Side-chain swaps in a minibinder against a DUF3800 protein

The starting design is a 69-residue minibinder with no reliably predicted position on its target, a DUF3800 domain-containing protein from Micrococcales. All structures and outcomes here are computed, not measured, and real binding may differ.

Target sequence: MTWHAYVDESKAADYLLAATRVDPGREAGARRVLRALVPPRQSRLHMRHEPDRRRREILTAVGSLEVVTTLYRARARPGTTQISRRRACLARLVTDLAGACDRLVLESDETQDARDRRDLVALTREAGCRDTLRYEHLRASQELLLAVPDVVAWSYARGGEWRRRVTSHVEVVEVADA

Starting design: MIYLEPKVKDKKLAKEIMKEFKKYQKALKKEKDLSEMKEAFKISRLLRRKFPDAKYAIKDEDGRIIFRK

The two are predicted to dock like this:
Amino acid sequence: MTWHAYVDESKAADYLLAATRVDPGREAGARRVLRALVPPRQSRLHMRHEPDRRRREILTAVGSLEVVTTLYRARARPGTTQISRRRACLARLVTDLAGACDRLVLESDETQDARDRRDLVALTREAGCRDTLRYEHLRASQELLLAVPDVVAWSYARGGEWRRRVTSHVEVVEVADA
Amino acid sequence: MIYLEPKVKDKKLAKEIMKEFKKYQKALKKEKDLSEMKEAFKISRLLRRKFPDAKYAIKDEDGRIIFRK
Repeated sequence: MTWHAYVDESKAADYLLAATRVDPGREAGARRVLRALVPPRQSRLHMRHEPDRRRREILTAVGSLEVVTTLYRARARPGTTQISRRRACLARLVTDLAGACDRLVLESDETQDARDRRDLVALTREAGCRDTLRYEHLRASQELLLAVPDVVAWSYARGGEWRRRVTSHVEVVEVADA
Repeated sequence: MIYLEPKVKDKKLAKEIMKEFKKYQKALKKEKDLSEMKEAFKISRLLRRKFPDAKYAIKDEDGRIIFRK
């Protein structure tokens, strides 16, 4: 019995990799809550395109879910890139998930999916979970649970009221050097 | 019911971590409708502040790892 993890990023400020852990037995209920938030003519939530009233509704609903989110934060440092910061955050994430999670879903991005797969092969081998942690890339339209890390990452990065509304179910982990 | 398993070699540190886990668990007992996932998360946040370098797992009664540092 292990968790499932759903991952998205934010690059609006510091690099953030958001990993939401969900009990597999509670995924269907969480998807139902999230689907109710999606407007009839859309296939996904997109937090940054919502008016503030809707953002508050979304955050209230997300806060009611049986999920927790870890934000892996990598600050820009000399000699690092968005690519190296992502790899460092993925490395820490895989270490944390090893033995605790058997399914990792990352939001698909054609510009980075192939690199992710190469990195995850090495990282899961190094962490000893190569045979137990399955990972795949899905689009947010294919997996509603990807909305949670998206919403949390956006809210935390924006700060102020938005950060305060997620801190009860969010932990920040500083990721040092790549 | 959740349990902590210390993953440190120092037996004295392991006892300190366990003592703090039980203290936080007792303090959270008064919160109504607190799930095991949310309980483990809150306790892990507190433990990370007090023992930033310590390793541990928090498990449910079935041995499922809820949280690992």

Each mutant is made from, and compared with, the best design so far, called the template.

1. I66L+R68K changes the binder's third strand, where neither old residue has contacts that can be assigned. The mutant comes out ahead in the prediction and becomes the template. The binder now has a defined position: its Lys68 hydrogen-bonds to the backbone of target Thr95 and Ala98 and rests against Asp96 and Ala98, while its Leu66 grazes target Trp3 and Arg21. A lysine amine plausibly suits the backbone carbonyls near the end of a target helix, but either swap could be responsible.

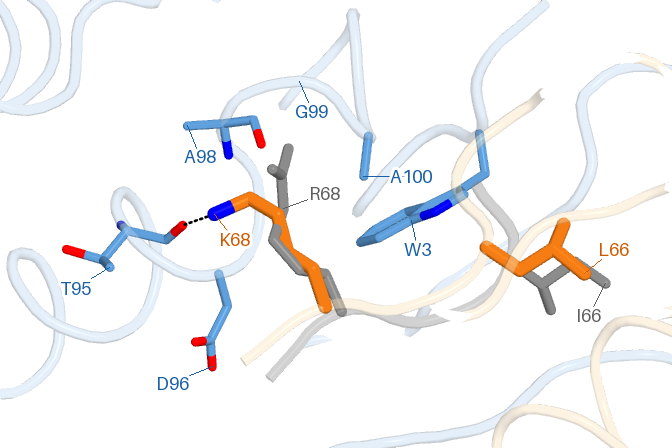
R68K+I66L beside target Trp3, Thr95, Asp96 and Ala98, with old side chains gray, new ones orange and target residues blue. In every panel, a dashed line is a polar contact in that particular model; only those that persist from model to model count as bonds in the text.

2. S44N replaces a serine in the binder's second helix that has no consistent contact with the target. The swap is expected to enhance affinity and is carried forward. Asn44 just reaches target Glu171, and binder Phe67 gains contact with target Val68. The longer polar side chain may suit the nearby carboxylate, though so faint a contact explains little by itself.

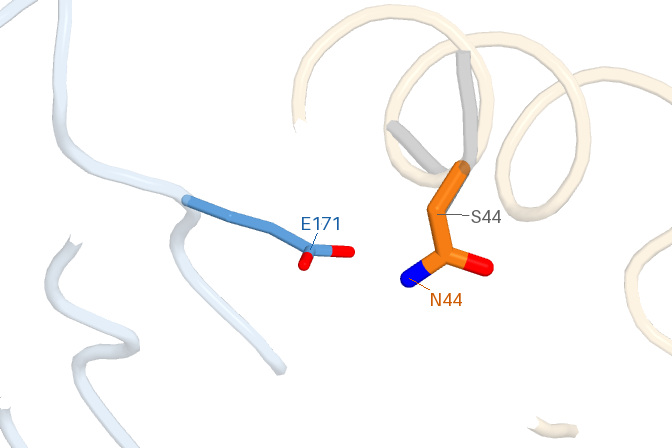
S44N and target Glu171.

3. S35A removes a binder loop hydroxyl that hydrogen-bonds to target Glu66. The mutant is a poorer predicted binder, so the template stands. Ala35 only brushes the glutamate, and binder Phe67 loses contact with target Val68. A methyl group cannot donate a hydrogen bond, which probably leaves this loop less well anchored.

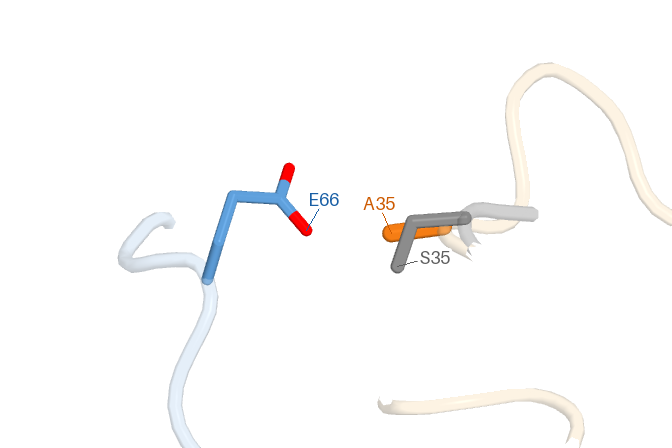
S35A and target Glu66.

4. F41W+N44P alters the binder's second helix. Phe41 lies against target Val68, Thr69, His169, Val170 and Glu171, while Asn44 skims that same glutamate. The pair comes out far behind in the prediction and is dropped. The binder no longer has a dependable placement. Tryptophan may be too large for the phenylalanine's site, and proline may distort the helix, but their effects cannot be separated.

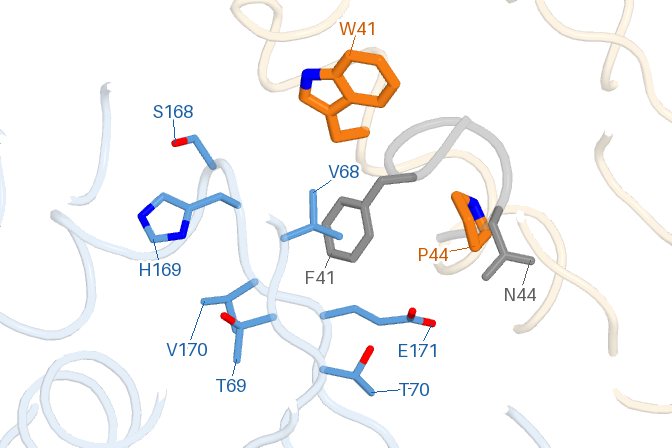
F41W+N44P, overlaid on the template's pose, with target Val68, Thr69, His169, Val170 and Glu171.

5. M37K replaces a methionine on the same binder helix that nestles among target Trp3, Glu66, Val67 and Val68. The swap is predicted to diminish binding greatly, and methionine stays. No clear binding arrangement emerges. Despite the nearby glutamate, the patch is mostly nonpolar, so burying a charged amine there is probably costly.

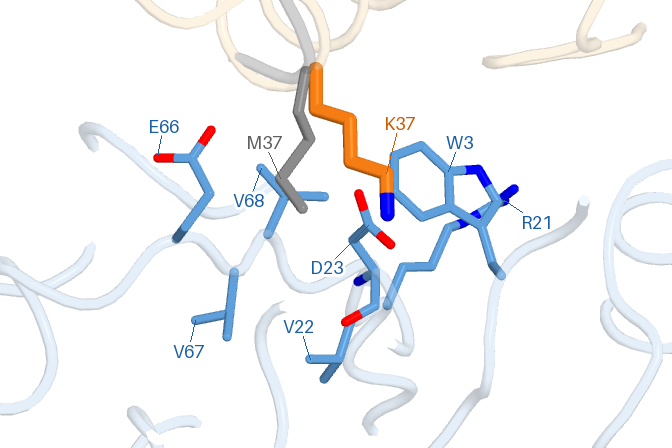
M37K, overlaid on the template's pose, among target Trp3, Val22, Glu66, Val67 and Val68.

6. K68R restores the binder's original arginine in place of a lysine that hydrogen-bonds to the backbone of target Thr95 and leans on Ala98. The reversal is expected to reduce affinity, so lysine is kept. Arg68 bonds to the backbone of both target residues. Binder Asn44 gains a hydrogen bond to target Glu171, and binder Arg48 comes against that glutamate but loses its salt bridge to target Asp96. The bulkier guanidinium may disturb this neighboring charge pair. The result suggests that lysine contributes to the gain in mutant 1.

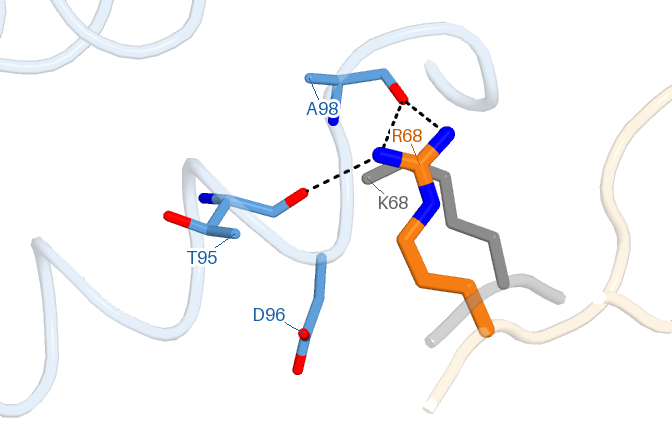
K68R with target Thr95, Asp96 and Ala98.

7. F41I+R64Y changes binder Phe41, seated on the target patch around Val68 and Val170, and binder Arg64, a loop residue touching target Met1. This is a much poorer predicted binder, and the template is unchanged. Its position on the target becomes uncertain. Branched isoleucine may fail to cover the patch as a flat ring does, and tyrosine removes a positive charge; either could account for the loss.

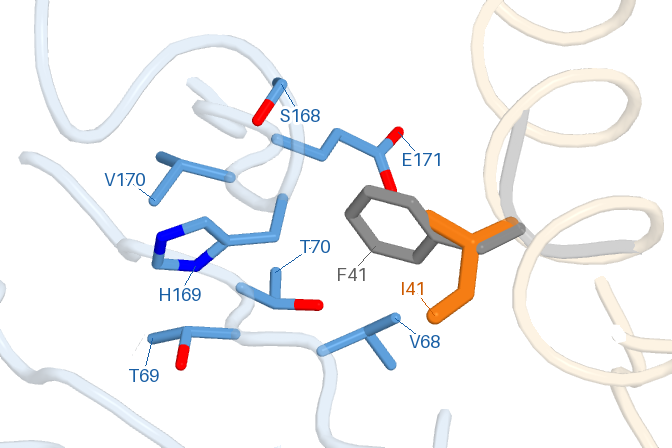
F41I, overlaid on the template's pose, with target Val68, Thr69, His169, Val170 and Glu171.

8. K38S+F67W replaces binder Lys38, which hydrogen-bonds from the second helix to the backbone of target Gly63 and Leu65, and binder Phe67, which meets target Arg21 and Val68 from the third strand. Predicted binding falls sharply, and neither swap is kept. No trustworthy pose remains. Serine is probably too short to make the lysine's bonds, and tryptophan may crowd its site, but neither is tested alone.

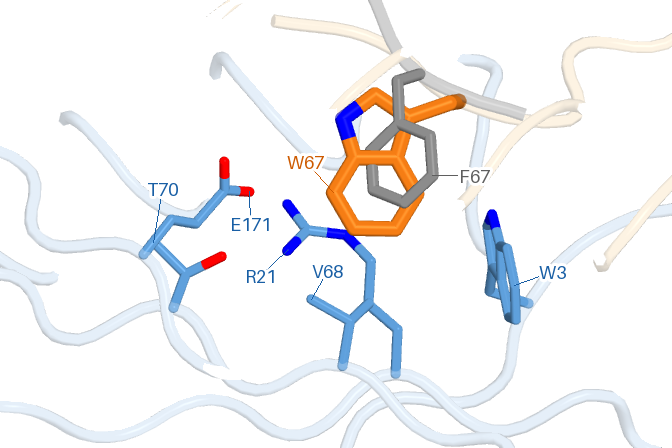
F67W near target Trp3, Arg21 and Val68.

9. I65L+K69N changes binder Ile65, a loop residue resting on target Ala100, and the binder's terminal Lys69, which has no lasting target contact. The mutant comes out far ahead in the prediction and becomes the template. Leu65 covers target Gly99 as well as Ala100, and Asn69 lightly touches target Arg92. Binder Arg64 also gains contact with target Thr2 and Trp3 and a salt bridge to Asp23. Leucine's different branching may let the loop settle, and removing a positive charge near target Arg92 may help, but the credit cannot be divided.

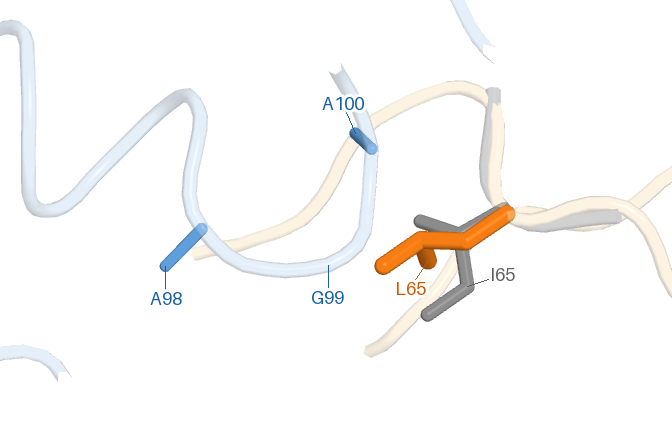
I65L beside target Ala98, Gly99 and Ala100.

10. R64H+F67L alters two binder residues that touch target Trp3. Arg64 also lies along target Met1 and Thr2, hydrogen-bonds to the Met1 backbone and pairs with Asp23; Phe67 also contacts target Arg21 and Val68. The swaps are expected to reduce affinity greatly and are set aside. The binder cannot be placed with confidence. Histidine lacks arginine's reach and dependable charge, and leucine offers less surface than phenylalanine, so both may contribute.

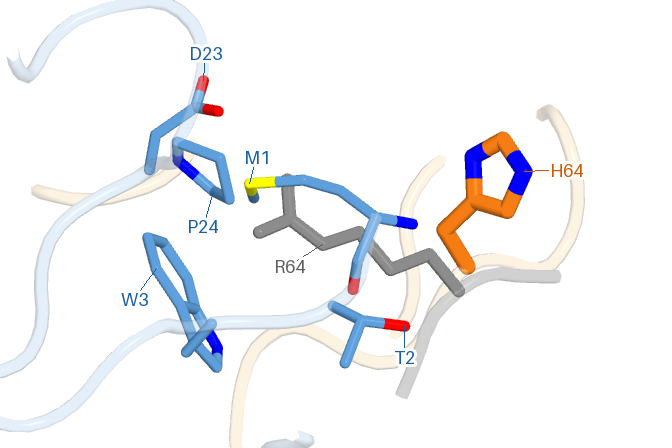
R64H with target Met1, Thr2, Trp3 and Asp23.

11. R64V changes only the binder arginine that stretches along target Met1, Thr2 and Trp3 and pairs with Asp23. The mutant is a far poorer predicted binder, leaving the template as it is. Val64 touches just target Met1, with no hydrogen bond or salt bridge. Binder Met37 also loses target Val22, and binder Phe67 loses target Val68. Arginine's length and charge seem to help seat the wider interface.

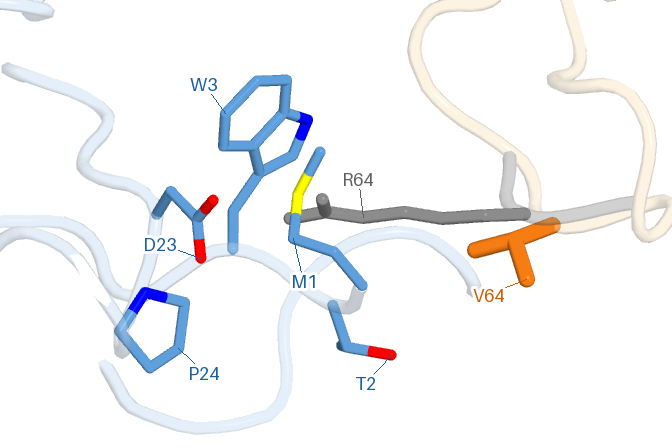
R64V beside target Met1, Thr2, Trp3 and Asp23.

12. F41L removes the binder ring that spans target Val68, Thr69, His169, Val170 and Glu171. The swap is predicted to diminish binding substantially and is not kept. Leu41 holds target His169, Val170 and Glu171 but misses Val68 and Thr69. Binder Leu65 gains a backbone hydrogen bond to target Trp3, and binder Phe67 reaches target Glu171, while binder Met37, Lys38 and Arg45 lose contacts with target Val22, Leu65 and Glu171, respectively. Hydrophobicity alone appears insufficient: phenylalanine's shape probably bridges the two target segments, which also fits the tryptophan and isoleucine mutants.

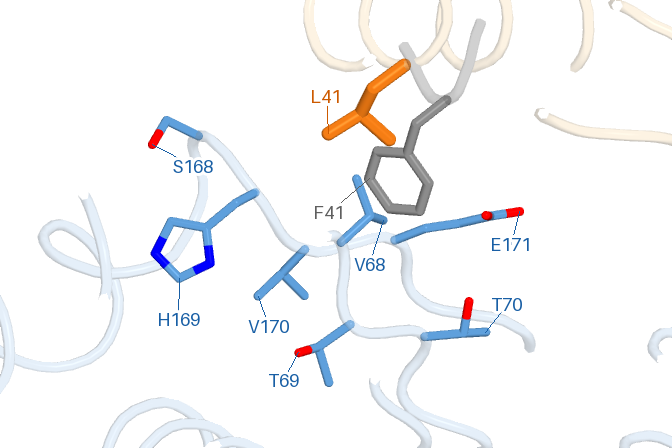
F41L with target Val68, Thr69, His169, Val170 and Glu171.

13. S35K puts lysine in place of the binder serine that hydrogen-bonds to target Glu66. The mutant comes out behind in the prediction, and serine stays. Lys35 lies against the glutamate without forming a salt bridge and brings its positive charge close to target Arg26. Binder Arg64 loses its contact with target Trp3 and its pairing with Asp23. Repulsion may contribute, but the missing hydrogen bond is the likely cause shared with S35A.

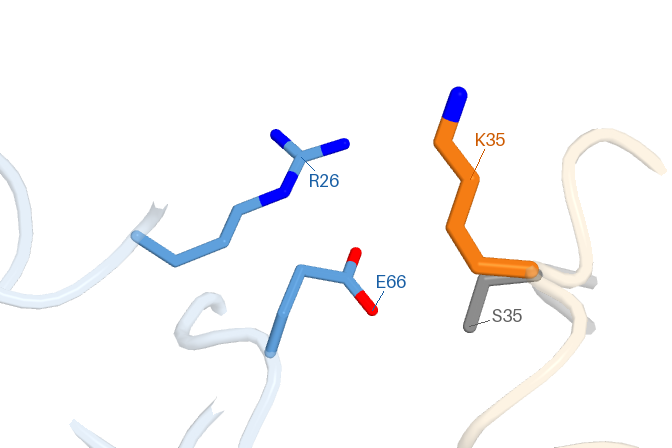
S35K with target Arg26 and Glu66.

14. R64F substitutes an aromatic ring for the binder arginine that contacts target Met1, Thr2, Trp3 and Asp23. A large drop in affinity is expected, so the template holds. Phe64 meets only target Met1; binder Met37 loses target Val22, and binder Phe41 loses target Thr69. Taken with R64V, this suggests that nonpolar side chains, small or large, cannot replace the guanidinium's polar bonds.

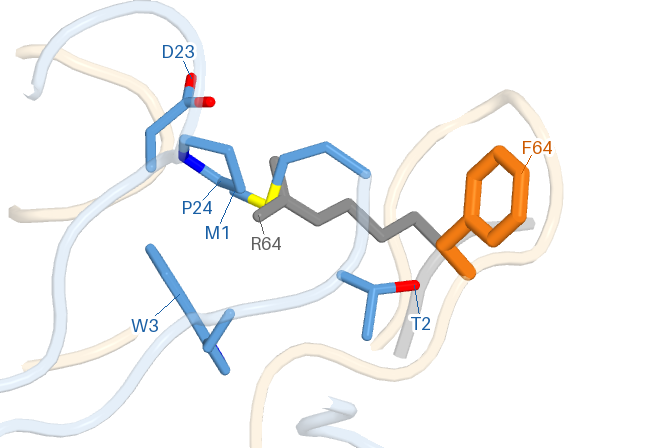
R64F near target Met1, Thr2, Trp3 and Asp23.

15. R48Y+K68V removes two positive charges from the binder. Arg48, on the second helix, forms salt bridges with target Asp96 and Glu171 despite sitting near target Arg92. Lys68 hydrogen-bonds to the backbone of target Thr95 and Ala98 and touches Asp96. The mutant falls far behind in the prediction and is discarded. It has no well-defined place on the target. Tyrosine cannot keep the salt bridges, nor valine the side-chain hydrogen bonds, and either loss could be decisive.

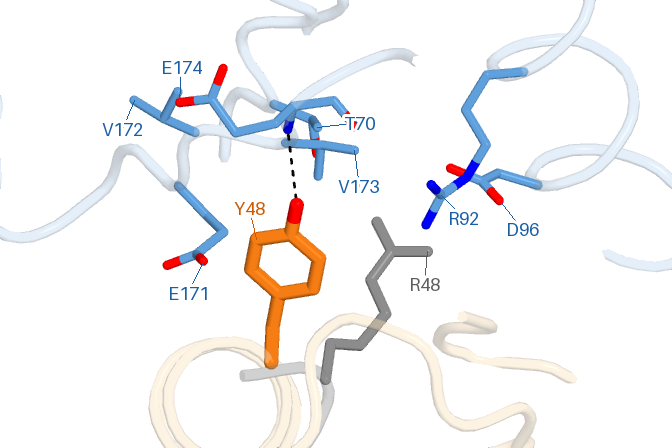
R48Y with target Arg92, Asp96 and Glu171.

The best design overall is mutant 9, which carries S44N+I65L+I66L+R68K+K69N relative to the start. It is a far better predicted binder than the starting design, with a confidently modelled interface.

Final design: MIYLEPKVKDKKLAKEIMKEFKKYQKALKKEKDLSEMKEAFKINRLLRRKFPDAKYAIKDEDGRLLFKN

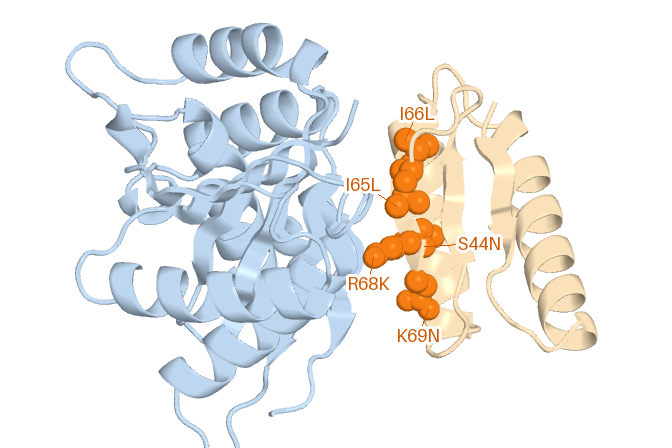
The whole final complex, with the target pale blue, the binder pale orange and side chains that differ from the start as orange spheres.

The predictions favor a closely fitted nonpolar center. On the binder, this means a flexible methionine at 37 against target Trp3, Val22, Val67 and Val68, and a phenylalanine at 41 bridging the target segments around Val68 and Val170. Binder Phe67 adds a ring against target Trp3, Arg21 and Val68. Binder Leu65 covers target Gly99 and Ala100, and binder Leu66 meets target Trp3 through both packing and a backbone hydrogen bond. Evidence for positions 65 to 67 comes only from paired swaps.

Around that center, the predictions favor polar side chains of the proper reach: arginine at 64 for target Asp23 and the Met1 backbone, lysine at 68 for the target backbone at Thr95 and Ala98, serine at 35 for target Glu66, and asparagine at 44 near target Glu171. In the model, binder Arg48 pairs with target Asp96 and Glu171, and binder Lys38 and Arg45 bond to the target backbone, though none of these is changed alone. The predictions disfavor lysine at 37, replacing the ring at 41, losing the hydroxyl at 35, nonpolar residues at 64, arginine at 68, and removing the charges at 48 and 68 together.